How can a small helical protein grip a surface where hydrophobic side chains lie among flexible, positively charged ones? It has to cover the nonpolar patches without stranding charges away from water. That is the problem posed by the strands and loops of large ribosomal subunit protein uL24 from Chlamydiia, approached here with a 65-residue minibinder.

Target sequence: MKKIKAEKAVYATKKIRKGDKVVAIAGNNKGQQGTVLKVIGDKVIVQGLNLRKRHVKRSQQNTAGGIIEMEKPIHVSNLSPSVNEGEPVKLKVKANDKGEKQLVYKDGDQDKVYRSLKKHNN

Starting binder sequence: GGIVYSPEQREDVMFWYMNWVLLGGPEGANPYFTDEELAAIERVRRYHEANPDFTSDEFFRAMAQ

In silico complex, binder last:
Amino acid sequence: MKKIKAEKAVYATKKIRKGDKVVAIAGNNKGQQGTVLKVIGDKVIVQGLNLRKRHVKRSQQNTAGGIIEMEKPIHVSNLSPSVNEGEPVKLKVKANDKGEKQLVYKDGDQDKVYRSLKKHNN
Amino acid sequence: GGIVYSPEQREDVMFWYMNWVLLGGPEGANPYFTDEELAAIERVRRYHEANPDFTSDEFFRAMAQ
Repeated sequence: MKKIKAEKAVYATKKIRKGDKVVAIAGNNKGQQGTVLKVIGDKVIVQGLNLRKRHVKRSQQNTAGGIIEMEKPIHVSNLSPSVNEGEPVKLKVKANDKGEKQLVYKDGDQDKVYRSLKKHNN
Repeated sequence: GGIVYSPEQREDVMFWYMNWVLLGGPEGANPYFTDEELAAIERVRRYHEANPDFTSDEFFRAMAQ
């Protein structure tokens, strides 16, 4: 009988990064989805979510001044990775046959790959 | 001396830091930070770029140094 190796568990707090599709699961943006634009550990800018109007003083150097609308950062605890059109999913870390770490999620009886965990900083 | 932000200021600081400094924001001069703040932010940003787990709490602690 083949010995089943235990999968390494990786805590989910570091699974969201730039380019991921996410959905808000709490707060004023609950149910809204978007693409992650920037992450600072616990704070995330998601395109189109949590929009706020800010007054910017016009000047020669800032001719686009006036009232602008930009995304207010969202705490990572209010977000979930999503698939399809905003369906939140639970991600697990699994190594493939080559030992490469991947984030996977359940789709019915199958594990599907959400993305690789390879260290790509773009 | 460092720059210490009150809890009430942190939301606005993080908004402008992430949107203007990190993402580039609208073109033009920064609408929020003083020159002194921008100098401190540049030092903190260089440290932050080497550490993707750098949290907002760590940002504020680094600014206060």

Every structure and binding outcome here is a computational prediction, and none comes from an assay.

## Mutant 1: Asn19

What does Asn19→Asp do in the binder's first helix?

Result: The mutant ranks lower than the starting design. Asn19 lies against target Met70 and hydrogen-bonds to the backbone of Glu71. Aspartate's side chain cannot donate a hydrogen bond, which may be why no reliable complex is predicted.

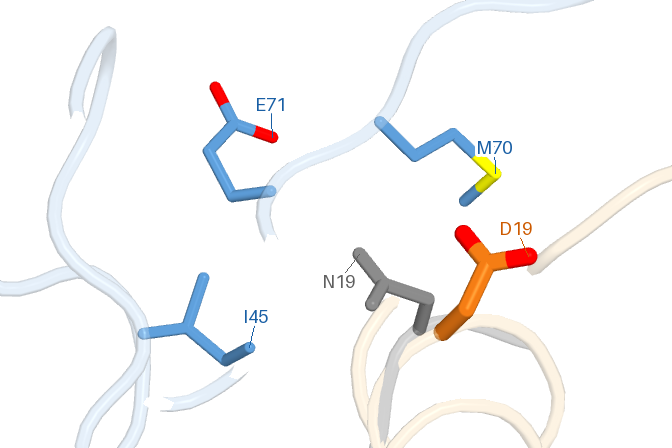
Asn19→Asp overlaid on the earlier pose near target Ile45, Met70 and Glu71, with the old side chain gray, the new one orange and target residues blue. Only one of the repeated predictions is pictured each time, with dashes for its possible hydrogen bonds; the text follows the consensus of the predictions, so the two can differ.

## Mutant 2: Leu22

Can the same helix accept Leu22→Asp?

Result: Predicted affinity falls. Leu22 rests on target Lys38 and Ile40, whereas the mutant's placement is uncertain. Aspartate could attract the lysine, but is probably too short and polar to replace leucine's packing.

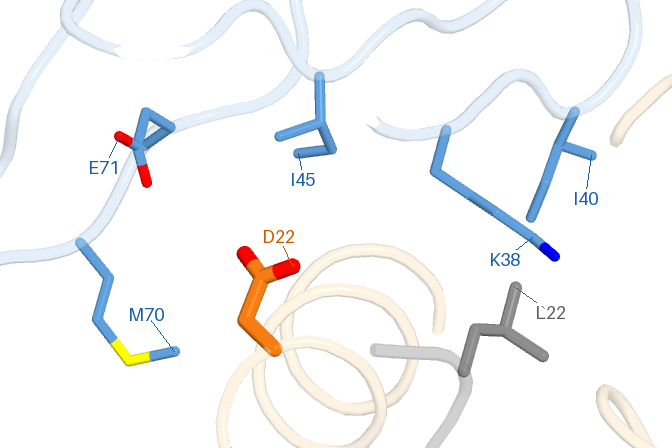
Leu22→Asp overlaid on the earlier pose, near target Lys38, Ile40 and Ile45.

## Mutant 3: Thr55

How does Thr55→Leu fare in a binder loop?

Result: This mutant is less likely to bind, by the model. Thr55 only grazes target Ile40, Gly41 and Asp42, so its contacts do not explain why the mutant lacks a dependable pose.

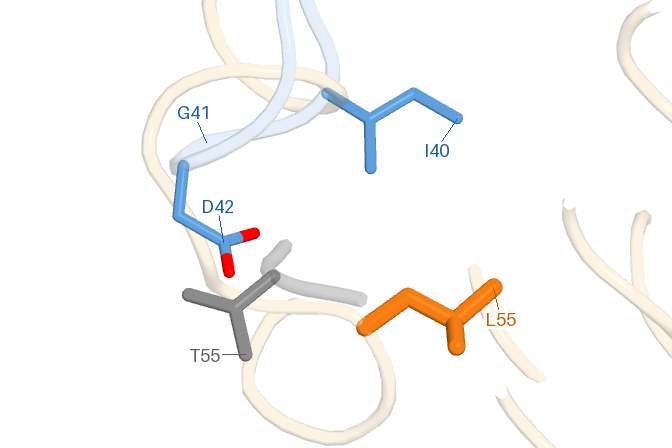
Thr55→Leu overlaid on the earlier pose, beside target Ile40, Gly41 and Asp42.

## Mutant 4: Phe54

What about the neighbouring mutation, Phe54→Glu?

Result: It is predicted to be damaging. Phe54 shares a backbone hydrogen bond with target Gly41. Glutamate could make that bond too, yet docking becomes uncertain, so the ring may help hold the binder's loop in shape.

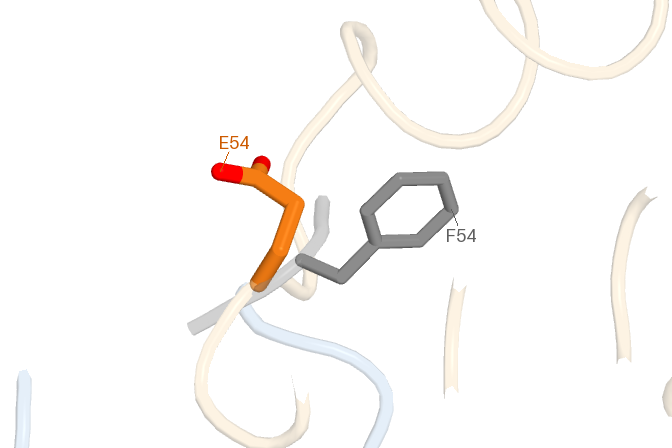
Phe54→Glu overlaid on the earlier pose, with no target residue close enough to draw.

## Mutant 5: Asp12

What follows from Asp12→Gly in the binder's first helix?

Result: The design ranks lower. Asp12 forms a salt bridge with target Arg54, while the mutant has no clear binding position. Glycine removes the charge and tends to loosen helices, and either effect could contribute.

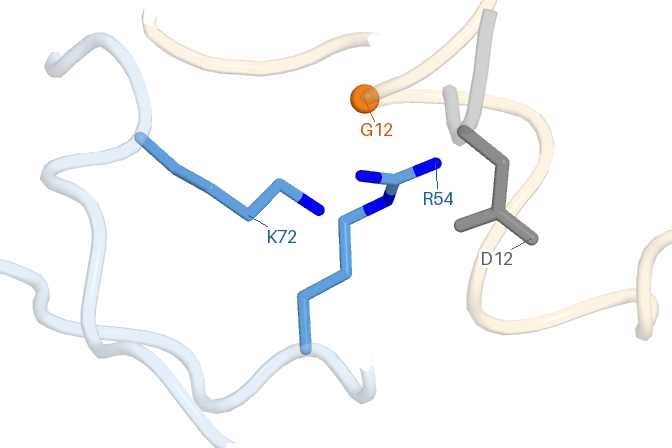
Asp12→Gly with target Arg54 and Lys72.

## Mutant 6: Pro26

How does the loop after that helix respond to Pro26→Glu?

Result: Predicted affinity drops. Pro26 sits against target Ile68 and Met70, and the model cannot confidently place the mutant. A carboxylate probably suits this nonpolar patch poorly, and the loop also loses proline's rigidity.

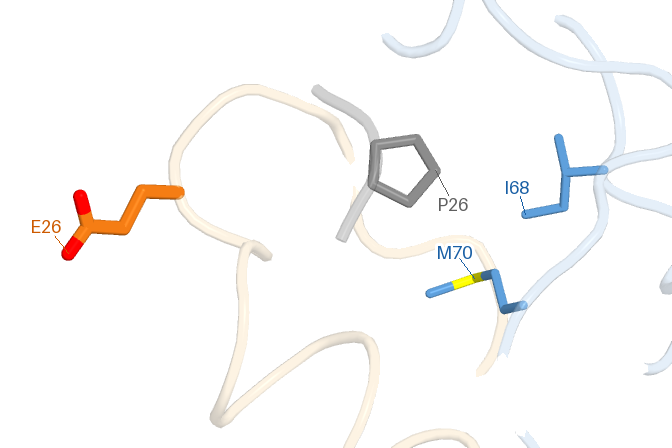
Pro26→Glu overlaid on the earlier pose, near target Ile68 and Met70.

## Mutant 7: Leu23

Does Leu23→Val in the binder make a difference?

Result: The mutant is less likely to bind, by the model. Leu23 reaches target Leu37, Lys38 and Ile45, but no convincing complex emerges with valine. Its shorter reach and lower helix preference are plausible causes.

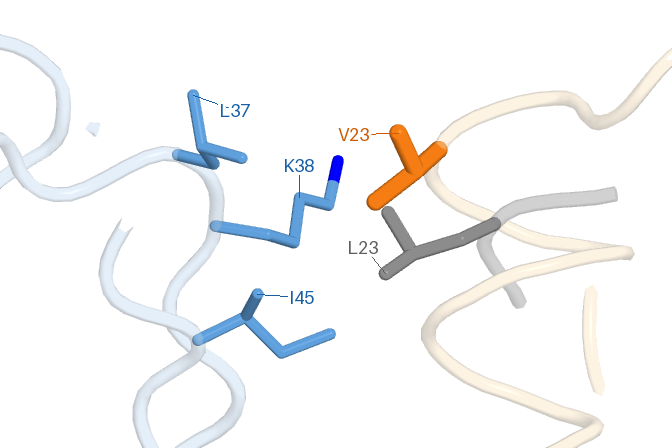
Leu23→Val with target Leu37, Lys38 and Ile45.

## Mutant 8: Met14, Phe15, Met18 and Pro26

What happens when the binder combines Met14→Glu, Phe15→Ala, Met18→Arg and Pro26→Ile?

Result: The combination ranks lower, leaving the start as the running best. Met14 hardly meets the target, but Phe15 covers target Arg54 and Met70 through Pro73, and Met18 nestles among residues including Ile40, Val44 and Ile45. Removing the ring and putting a charge on that patch could explain the uncertain pose, though no single mutation can be blamed.

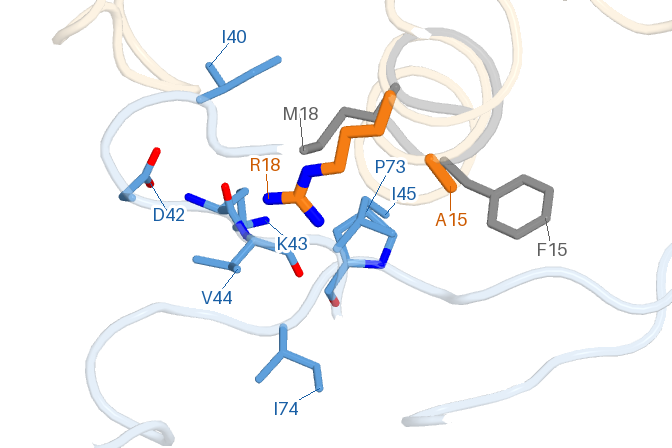
Met18→Arg and Phe15→Ala overlaid on the earlier pose, near target Ile40, Val44, Ile45 and Pro73.

## Mutant 9: Val21

What does Val21→Glu do in the binder's first helix?

Result: Predicted affinity rises sharply, and this mutant becomes the running best. Val21 has no steady target contact, whereas Glu21 lies along target Lys38 and forms a salt bridge with it. Glutamate's length and charge appear well matched to the lysine.

The pose also shifts, so the bridge may be only part of the gain. Binder Leu22 now reaches target Ile45, and binder Tyr32 gains contact with Val56 and a backbone hydrogen bond to Arg54. Binder Asp12 and Trp16 let go of target Arg54, and binder Glu11 stops packing against Lys72.

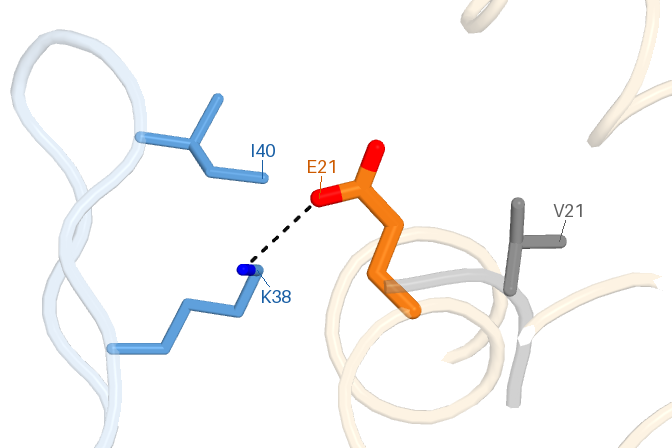
Val21→Glu with target Lys38 and Ile40.

## Mutant 10: Phe15, Asn19, Asn30 and Phe54

With Glu21 carried forward, how do Phe15→Met, Asn19→Gln, Asn30→His and Phe54→Tyr fare?

Result: The mutant ranks lower than the running best. Met15 gains target Arg52 but loses the ring's contacts with Met70 and Glu71. Gln19 adds a hydrogen bond to target Glu71, Tyr54 keeps contact with Ile40, and position 30 still has no steady partner. Elsewhere, binder Asp12 and Phe33 gain contacts while Tyr32 and His48 lose some. Lost packing may outweigh the additions, but the mutations' effects cannot be separated.

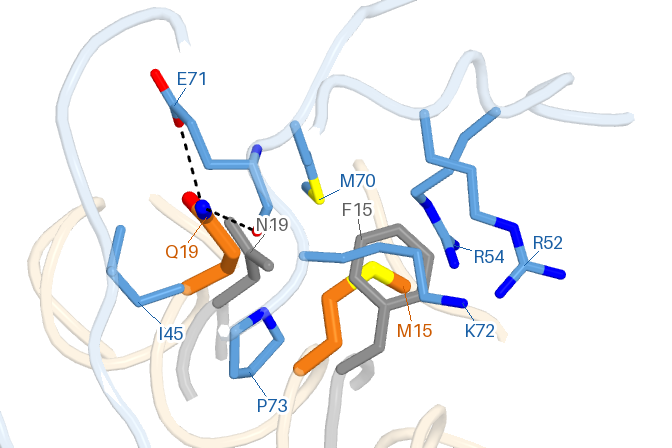
Phe15→Met and Asn19→Gln with target Arg52, Met70, Glu71, Lys72 and Pro73.

## Mutant 11: His48

What comes of exchanging rings with His48→Phe in the binder's third helix?

Result: Predicted affinity falls steeply. His48 touches target Ile40, while Phe48 makes no steady target contact, although binder Phe33 gains Met70. Histidine's smaller size or polarity may matter, but the contacts hardly explain so large a fall.

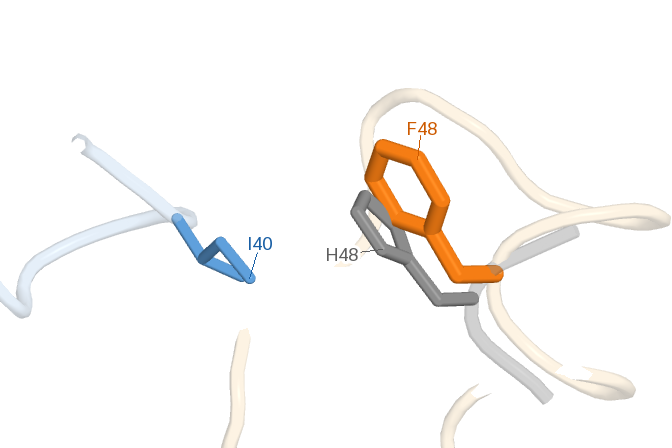
His48→Phe with target Ile40.

## Mutant 12: Phe15, Met18, Glu21 and Tyr32

How does the binder respond to Phe15→Asp, Met18→Asp, Glu21→Trp and Tyr32→Val?

Result: It ranks far lower. Aspartates replace two broadly packed hydrophobic residues, tryptophan cannot form the salt bridge to target Lys38, and valine replaces a tyrosine resting on target Val56 and Ile68. Any of these could contribute to the lack of a credible pose.

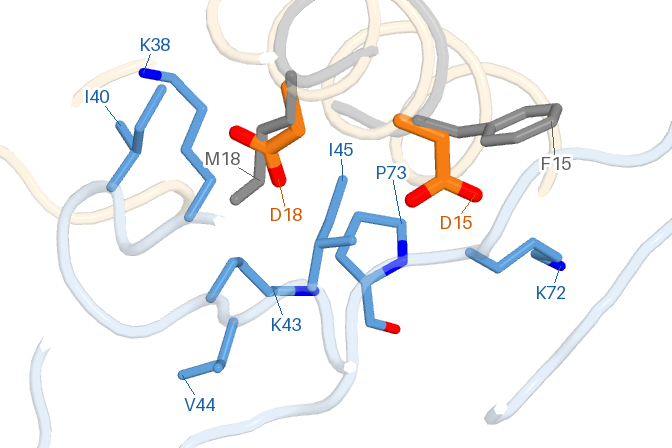
Met18→Asp and Phe15→Asp overlaid on the earlier pose, near target Ile40, Ile45, Lys72 and Pro73.

## Mutant 13: Asn19, Glu21, Leu22 and Phe33

What if the binder takes Asn19→Gln, Glu21→Ser, Leu22→Lys and Phe33→Tyr?

Result: By the model, it is much less likely to bind. In the running best, Glu21 and Leu22 both meet target Lys38, Asn19 meets Met70 and Glu71, and Phe33 meets Arg54. The mutant cannot be placed reliably. Removing an acid and adding a base beside Lys38 could cause repulsion, though that effect is not isolated.

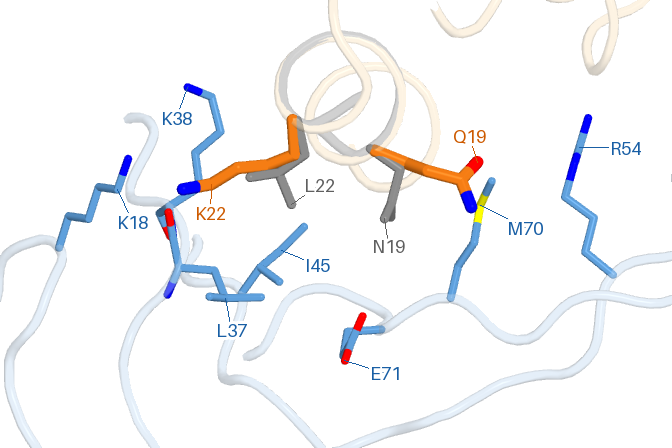
Leu22→Lys and Asn19→Gln overlaid on the earlier pose, near target Leu37, Lys38, Ile45, Met70 and Glu71.

## Mutant 14: Tyr17, Asn30, Pro31 and Ser56

Where do Tyr17→Lys, Asn30→Phe, Pro31→His and Ser56→Gly leave the binder?

Result: Together they are predicted to be very damaging. Tyr17 normally contacts target Ile40, Pro31 contacts Gln61 and Asn62, and Ser56 makes a backbone hydrogen bond to Asp42, while Asn30 has no steady partner. The mutant's unresolved docking may reflect lost packing, altered backbone flexibility or both.

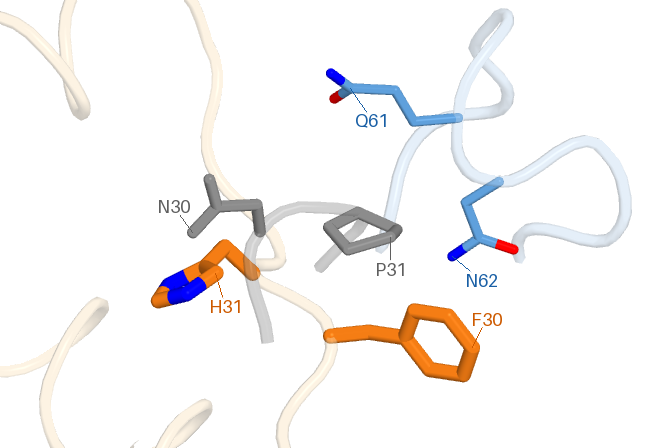
Pro31→His and Asn30→Phe overlaid on the earlier pose, near target Gln61 and Asn62.

## Mutant 15: Phe15, Asn19, Pro31 and Glu37

What is the effect of Phe15→Asn, Asn19→Lys, Pro31→Gly and Glu37→Ile in the binder?

Result: The design ranks much lower. Phe15 and Asn19 hold the target strand around Met70, Pro31 touches a target loop, and Glu37 forms a salt bridge with target Arg54. With all four replaced, no trustworthy pose remains. The more positive net charge may also suit this basic surface poorly.

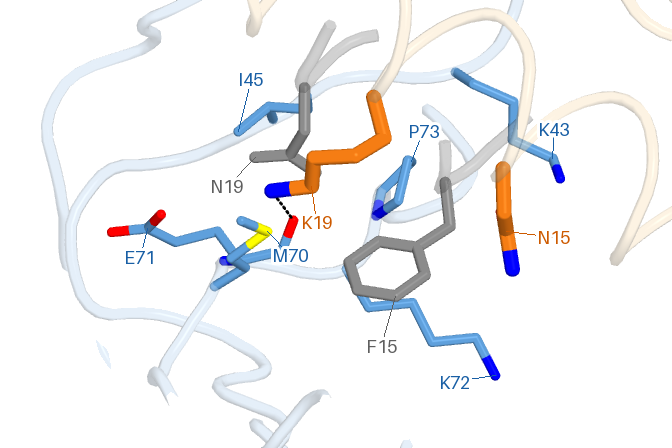
Phe15→Asn and Asn19→Lys with target Met70, Glu71, Lys72 and Pro73.

## Mutant 16: Glu11

How does Glu11→Leu fare in the binder's first helix?

Result: There is a large fall in predicted affinity. Glu11 forms a salt bridge with target Lys72, which leucine cannot do, and the mutant's position is uncertain. The charge pair may anchor this end of the helix.

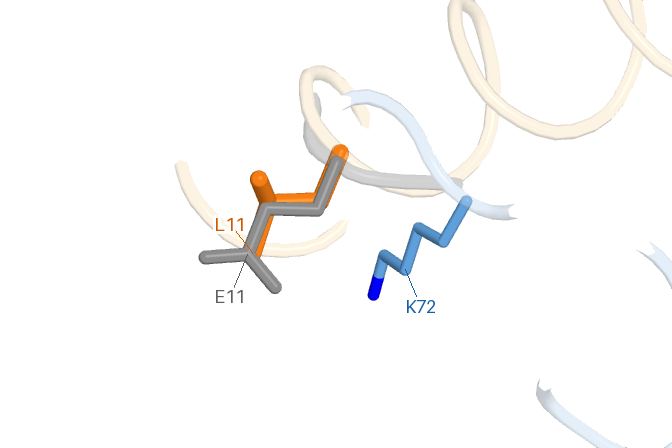
Glu11→Leu with target Lys72.

## Mutant 17: Gly28, Ala29, Thr55 and Met63

What happens when the binder combines Gly28→Lys, Ala29→Gly, Thr55→Leu and Met63→Glu?

Result: The mutant ranks higher and becomes the running best. Leu55 settles against target Gly41 and Asp42, where threonine only brushes Asp42. Positions 28, 29 and 63 have no steady target contact before or after. Elsewhere, binder Asp12 gains a salt bridge with target Arg52, binder Phe15 also reaches Arg52, and binder Tyr32 reaches Met70.

Thr55→Leu alone ranks lower in the starting design, so its effect may depend on the shifted pose or the accompanying mutations. None of the four can take sole credit.

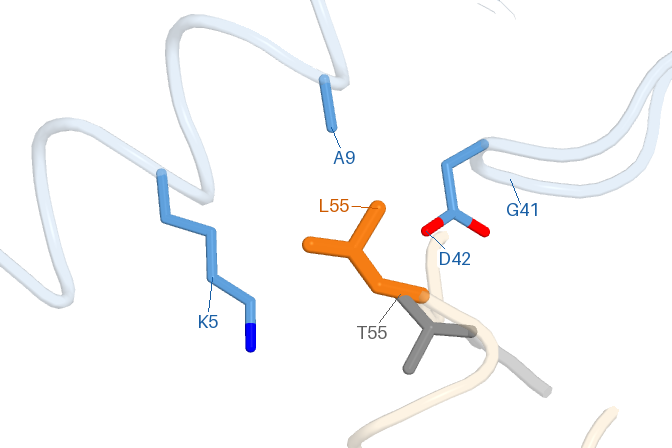
Thr55→Leu with target Lys5, Ala9, Gly41 and Asp42.

## What this target wants

Mutant 17 is the overall best and ranks far higher than the start, with a confidently predicted interface. It carries Val21→Glu, Gly28→Lys, Ala29→Gly, Thr55→Leu and Met63→Glu.

Final binder sequence: GGIVYSPEQREDVMFWYMNWELLGGPEKGNPYFTDEELAAIERVRRYHEANPDFLSDEFFRAEAQ

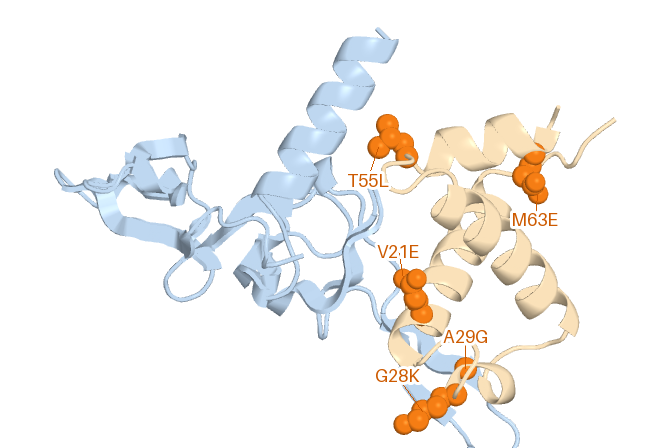
The final complex, with the target pale blue, the binder pale orange and side chains that differ from the start as orange spheres.

The predictions favor a hydrophobic centre on the binder's first helix: aromatic Phe15 over target Met70 through Pro73, flexible Met18 among target Ile40, Val44 and Ile45, and Leu22 against target Leu37, Lys38 and Ile45. Binder Asn19 supplies a hydrogen bond to the backbone of target Glu71. Around this centre, binder Tyr17, His48 and Phe54 gather on target Ile40, binder Tyr32 and Phe33 cover Met70, and binder Leu55 and Ser56 meet the loop at Asp42.

They also favor acids facing the target's basic residues. Binder Glu21 with target Lys38 and binder Glu11 with target Lys72 have the strongest support, while binder Asp12 and Glu37 pair with target Arg52 and Arg54, respectively.

By the model, it is best to avoid charging or shrinking the hydrophobic centre, removing those acids, or replacing His48 with phenylalanine. Loop substitutions are best judged in the design that will carry them.